The target is the phosphate-specific transport system accessory protein PhoU, from Lachnospiraceae.

Target sequence: MRQMHHRKVLLQMRDKYNEELKELNAALVEMGKMCKEAISKDVDALADTKSDDIDQIRILYEKIIKQREEIENLCYSLVLRQQPVASDLRNISSATRVIVDMERIGVNALDIAEIIPYVADSPLKTQVPILMMADAASYMVSKSVEAFVDKDIELADSVIAYDDTVDDLFDEVKSSIIESIRDGKKKDGSAAIDIVMIAKYFERMGDHAENIAKLVHYSLNE

Starting minibinder: DEDDDDEELVEELEERVPEHIDRRFRRRADDDRDDDDGDETLEEELDLLMEIFRQILRAIMEQDE

The predicted pose of the binder on its target:
Amino acid sequence: MRQMHHRKVLLQMRDKYNEELKELNAALVEMGKMCKEAISKDVDALADTKSDDIDQIRILYEKIIKQREEIENLCYSLVLRQQPVASDLRNISSATRVIVDMERIGVNALDIAEIIPYVADSPLKTQVPILMMADAASYMVSKSVEAFVDKDIELADSVIAYDDTVDDLFDEVKSSIIESIRDGKKKDGSAAIDIVMIAKYFERMGDHAENIAKLVHYSLNE
Amino acid sequence: DEDDDDEELVEELEERVPEHIDRRFRRRADDDRDDDDGDETLEEELDLLMEIFRQILRAIMEQDE
Repeated sequence: MRQMHHRKVLLQMRDKYNEELKELNAALVEMGKMCKEAISKDVDALADTKSDDIDQIRILYEKIIKQREEIENLCYSLVLRQQPVASDLRNISSATRVIVDMERIGVNALDIAEIIPYVADSPLKTQVPILMMADAASYMVSKSVEAFVDKDIELADSVIAYDDTVDDLFDEVKSSIIESIRDGKKKDGSAAIDIVMIAKYFERMGDHAENIAKLVHYSLNE
Repeated sequence: DEDDDDEELVEELEERVPEHIDRRFRRRADDDRDDDDGDETLEEELDLLMEIFRQILRAIMEQDE
């Protein structure tokens, strides 16, 4: 009787721990989806600037902050109540770093949203690969979170390598803006700095997604 | 004339640099978490903006022959 009760309690504790791990992974995926939605709203606003687009991105950023807090609470519960082993501690510690990078992606999306009104009427923004950078950042966010949740080293390595594409696109935006100014498109040039900064914030999103992918290696090796 | 248009463009661009810094300052001031792992400081952001501005200014002043 006493051994049966002990075994039943241990099975219930193990089930609760496994359920909280599933909740953590689902919450990480959901936070990544919120980041991708923020990028999509930046793209929509770049194509057709409307005043409520920026407000929608602010609302989404507040949801990203709240999701980070929920993930922090899940990590705290896993550490304090479940007595995780060393490999679990490394995974939970890595998750607390992943959400920092994801929140920074959200901040960068909000930074872009605040610049968009200054480039709304500039034809320069359609002459550079800004939308390709947004697609690349969105792809990197999605795949870095997937790699982390699934512990997929090959996918993580592909994301790390893909960051070179985002870096090259940023260099292309910068050189194309400068060349357009040099070629006499000066009356359209008042938004030049703003366009380059939008591209820089997409490049920073790529950097943060790369950091998430690198954490796959960290969570498995040390 | 064309020199006057260049001066207006330079002035417009000069006004944009402080606004980018102000935005980042407001964002940093609202963030009460421990930060700066992987993010640029306000000084680094200003250096980037000034480098971009100088490259654009150089392009404005160049003449094709």

None of these binders has been made or tested, so every structure and binding effect here is a prediction.

## Mutant 1

What do D6→T, L48→M and L49→Q do to the starting binder? Predicted binding is much weaker, with no reliable placement on the target. In the parent sequence, D6 forms a salt bridge with the target's K186, and both leucines lie against its M197. Losing the charge pair or putting polar glutamine on that greasy surface could be responsible.

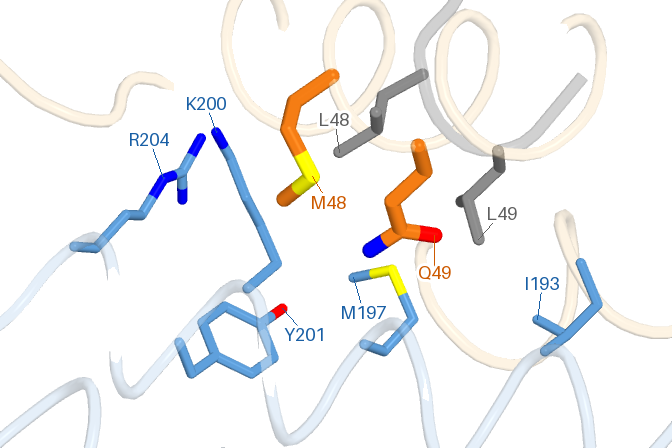
L48→M and L49→Q near the target's M197 and K200, with old side chains gray, new ones orange and target residues blue. The close-ups each come from a single predicted structure, whose polar contacts are dashed; the text counts only contacts that most of the models share.

## Mutant 2

How does the binder take E12→A, R16→K and E45→Q? Predicted binding is sharply reduced, and the complex becomes uncertain. The original residues meet the target's S190, D194 and R204, respectively, the latter two through salt bridges. Glutamine lacks E45's charge and lysine has less reach than arginine, so either bridge may suffer.

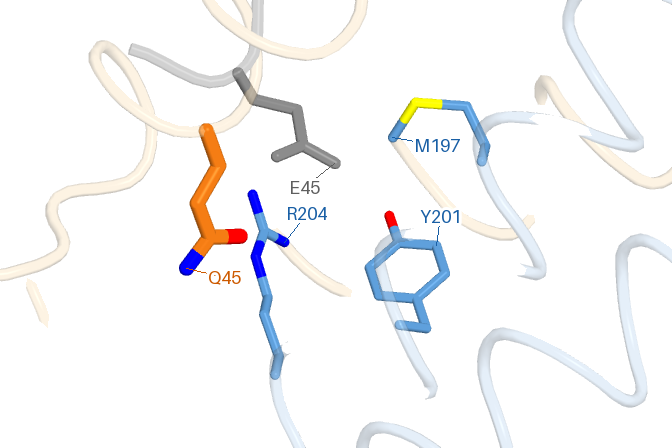
E45→Q, overlaid on the earlier pose, beside the target's M197, Y201 and R204.

## Mutant 3

What about H20→Y alone? Predicted binding is weaker. Histidine sits among the target's I115, D194 and M197, hydrogen bonding to D194. Tyrosine keeps only the M197 contact, and the binder's R23 loses its salt bridge to the target's D111. The larger ring probably fits poorly.

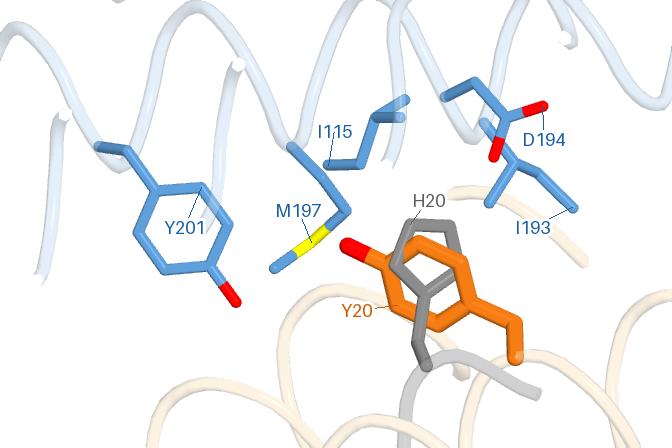
H20→Y among the target's I115, D194 and M197.

## Mutant 4

How does L13→Q fare? Predicted binding is far weaker, and no dependable pose emerges. Leucine rests against the target's S190 and I193. Since nothing else changes, this position appears to need a hydrophobic side chain.

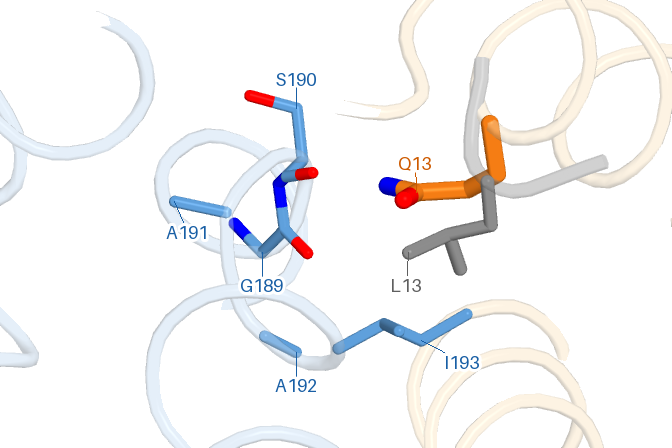
L13→Q, overlaid on the earlier pose, near the target's S190 and I193.

## Mutant 5

What follows from R27→H and D64→N? Predicted binding is essentially unchanged, and the parent sequence stays. Histidine replaces arginine's salt bridges to the target's D111 and E114 with hydrogen bonds, while N64 only grazes its K186. A full positive charge at 27 seems dispensable.

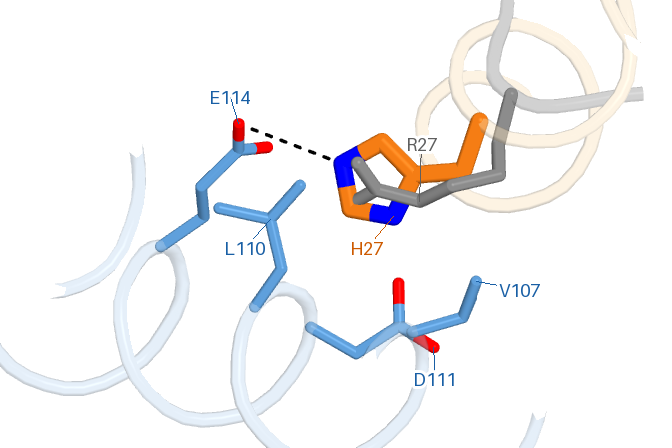
R27→H beside the target's L110, D111 and E114.

## Mutant 6

What happens with E12→Q? Predicted binding is stronger, and this mutant becomes the parent sequence. Glutamate simply rests against the target's S190, whereas glutamine hydrogen bonds to the backbone of its loop residue K187 and nearby G189. An amide can donate hydrogen bonds to backbone carbonyls, which charged glutamate cannot, and that may explain the gain.

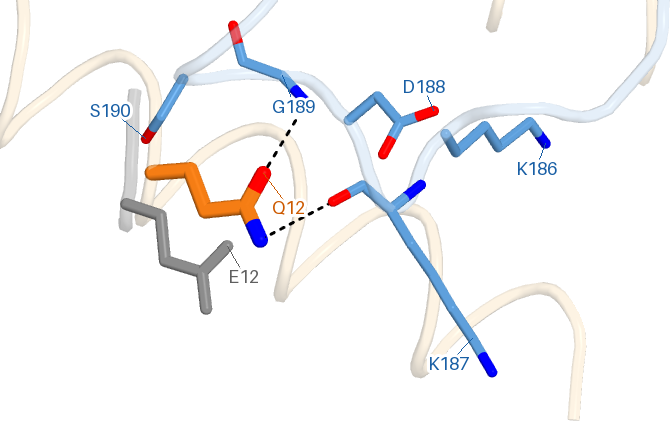
E12→Q beside the target's K187, G189 and S190.

## Mutant 7

What do E2→P, D6→E and L13→F change? Predicted binding is about the same, so none is adopted here. Positions 2 and 6 give up their salt bridges to the target's K186, suggesting these are not essential. Phenylalanine loses leucine's contact with the target's G189 but keeps a hydrophobic one with I193.

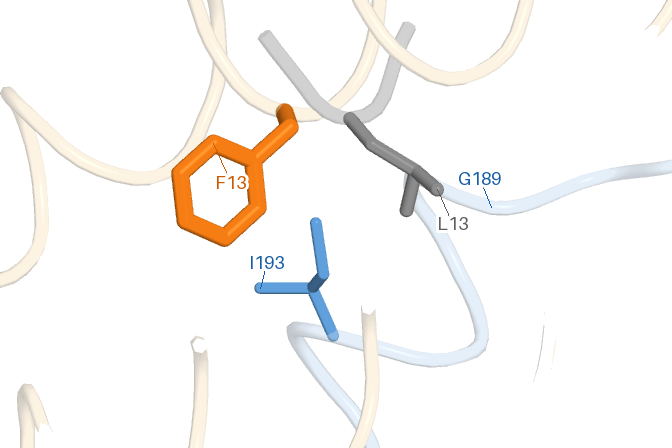
L13→F next to the target's G189 and I193.

## Mutant 8

And L13→F paired with R27→V? Predicted binding is improved, and both mutations enter the parent sequence. F13 again meets the target's I193. Valine trades arginine's salt bridges to the target's D111 and E114 for a nonpolar contact with L110, while the binder's R26 picks up E114. Neighbors may be covering the acidic patch, though neither mutation can take sole credit.

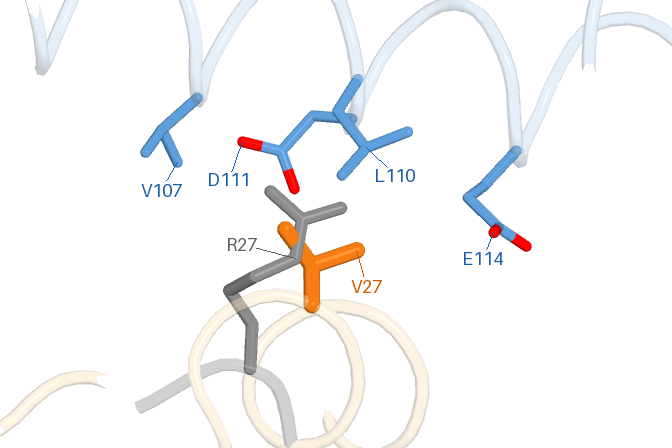
R27→V near the target's L110, D111 and E114, with the old binder overlaid on the new pose.

## Mutant 9

How do R24→S, E45→M and I60→T play out? Predicted binding is reduced. Serine removes a positive charge near the target's R204, which ought to help. But methionine, though still touching the target's M197, loses E45's hydrogen bond to Y201 and salt bridge to R204, a plausible cause. Threonine also gives up I60's contact with the target's K187.

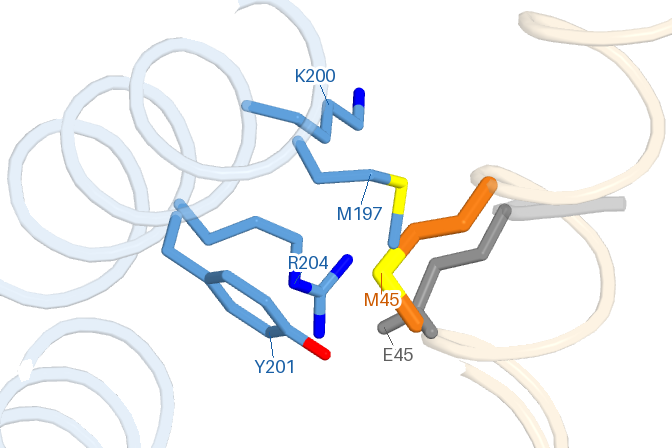
E45→M beside the target's M197, Y201 and R204.

## Mutant 10

What comes of R16→K, E44→R and I52→A? Predicted binding is much weaker, with no trustworthy docking. R16 pairs with the target's D194, E44 with its K200 and R204, and I52 touches its K174 and V196. Reversing the charge at 44 probably creates repulsion, and alanine offers less hydrophobic surface, but the effects cannot be separated.

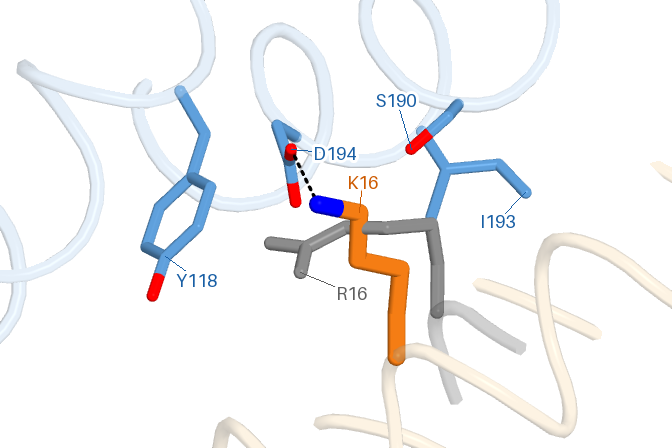
R16→K among the target's Y118, S190, I193 and D194.

## Mutant 11

How does H20→Y behave in the current parent sequence? Predicted binding is greatly reduced. Tyrosine retains the target's I115 and M197 and the hydrogen bond to D194, while the binder's R23, E44 and I60 lose some contact elsewhere. These shifts hardly explain so large a drop, but histidine is preferred in both backgrounds.

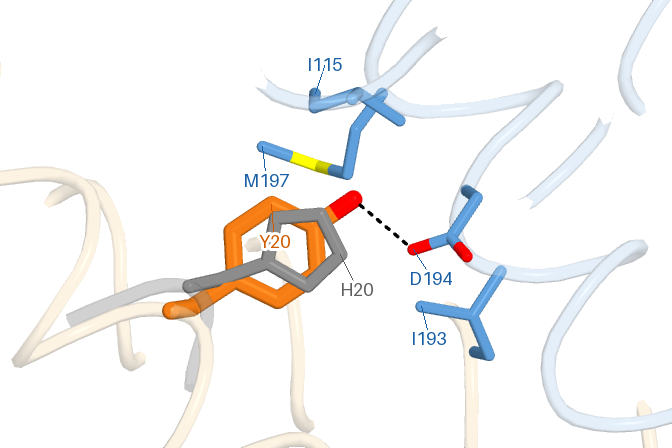
H20→Y with the target's I115, I193, D194 and M197.

## Mutant 12

What is the effect of R28→W, D37→W and Q63→I? Predicted binding is far weaker, and the binder's position is unresolved. R28 and D37 form salt bridges with the target's D111 and R104, and Q63 hydrogen bonds to its R182 backbone. The hydrophobic replacements cannot reproduce those bonds, which likely contributes.

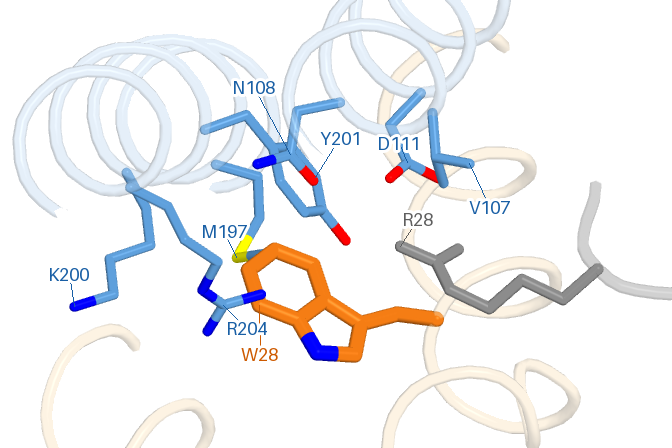
R28→W, overlaid on the earlier pose, near the target's V107 and D111.

## Mutant 13

Where do T41→E and Q55→E lead? Predicted binding is weaker. Both positions keep their target partners, R204 and I178 respectively, but the binder's H20 loses its hold on the target's I115 and D194, and R16 leaves the target's Y118. The added charges may shift the binder, though the contacts do not show how.

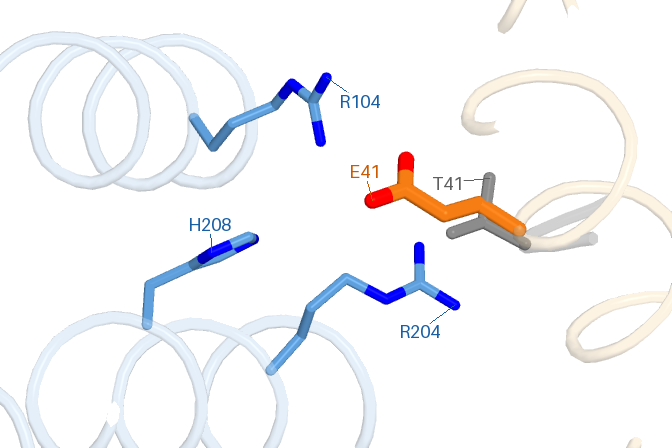
T41→E near the target's R104, R204 and H208.

## Mutant 14

What do G38→Y, I52→L and Q63→R bring? Predicted binding is stronger, and all three join the parent sequence. Position 38 has no lasting target contact before or after. Leucine keeps the target's V196 and swaps K174 for hydrophobic I178. Arginine preserves the hydrogen bond to the target's R182 backbone, despite the like charge of K187 nearby. Better packing at 52 is a plausible but unisolated cause.

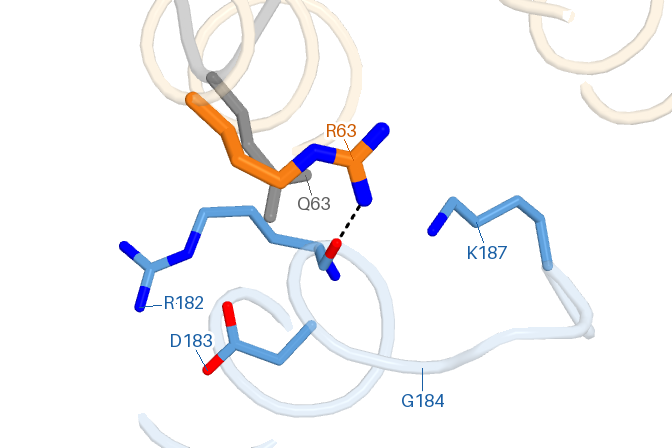
Q63→R beside the target's R182 and K187.

## Mutant 15

What results from V27→R, L48→F and E62→D? Predicted binding is sharply reduced. Arginine regains its salt bridges to the target's D111 and E114, phenylalanine adds K174 and M197 to leucine's target contacts, and aspartate newly pairs with the target's R182. The binder's R28 loses its bridge to the target's D111, but the contacts leave the drop largely unexplained.

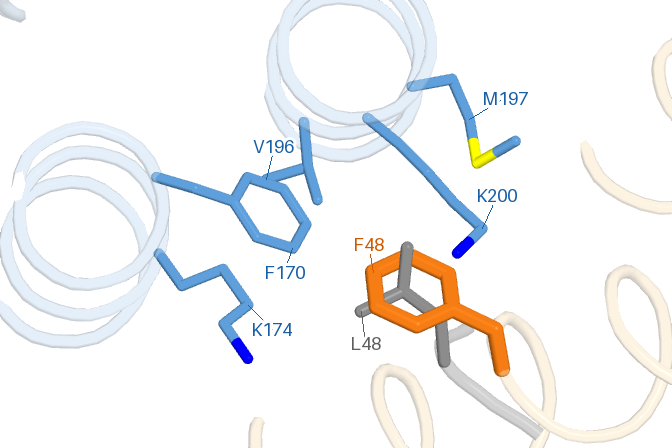
L48→F among the target's F170, K174, V196, M197 and K200.

## Mutant 16

How do Q12→F and R23→V turn out? Predicted binding is much weaker, without a credible pose. Q12 hydrogen bonds to the target's backbone at K187 and G189, while R23 forms a salt bridge with its D111 and a hydrogen bond with Y201. Neither nonpolar side chain can replace those bonds, and either loss could matter.

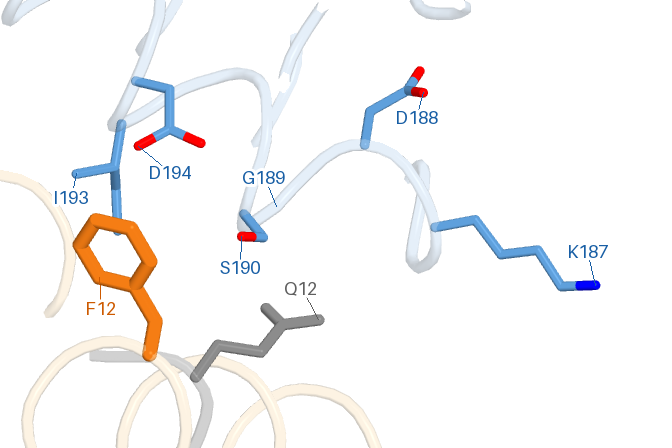
Q12→F near the target's K187, G189 and S190.

## What this target wants

Mutant 14 is the best design, carrying E12→Q, L13→F, R27→V, G38→Y, I52→L and Q63→R. Its modelled interface is confident, and predicted binding is far stronger than at the start.

Final sequence: DEDDDDEELVEQFEERVPEHIDRRFRVRADDDRDDDDYDETLEEELDLLMELFRQILRAIMERDE

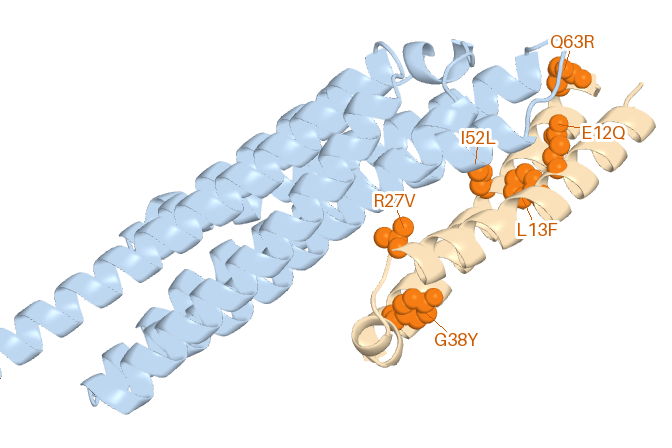
The final complex, with the target pale blue, the binder pale orange and side chains that differ from the start as orange spheres.

The predictions favor a hydrophobic center: leucine or phenylalanine at binder position 13 against the target's I193, and leucines at 48, 49 and 52 over its F170, I178, V196 and M197.

Around that center they favor matched polar groups. Binder Q12 bonds to the target's backbone, R16 and H20 engage its D194, R23 and R28 meet its D111, and E44 and E45 face its basic K200 and R204 patch. Position 27 can be a small hydrophobe against the target's L110. Much of this rests on combined mutations, with the most direct evidence at 12, 13 and 20.

The predictions argue against glutamine at 13, tyrosine at 20 and, less directly, removing or reversing those paired charges. Extra contacts alone do not guarantee stronger predicted binding.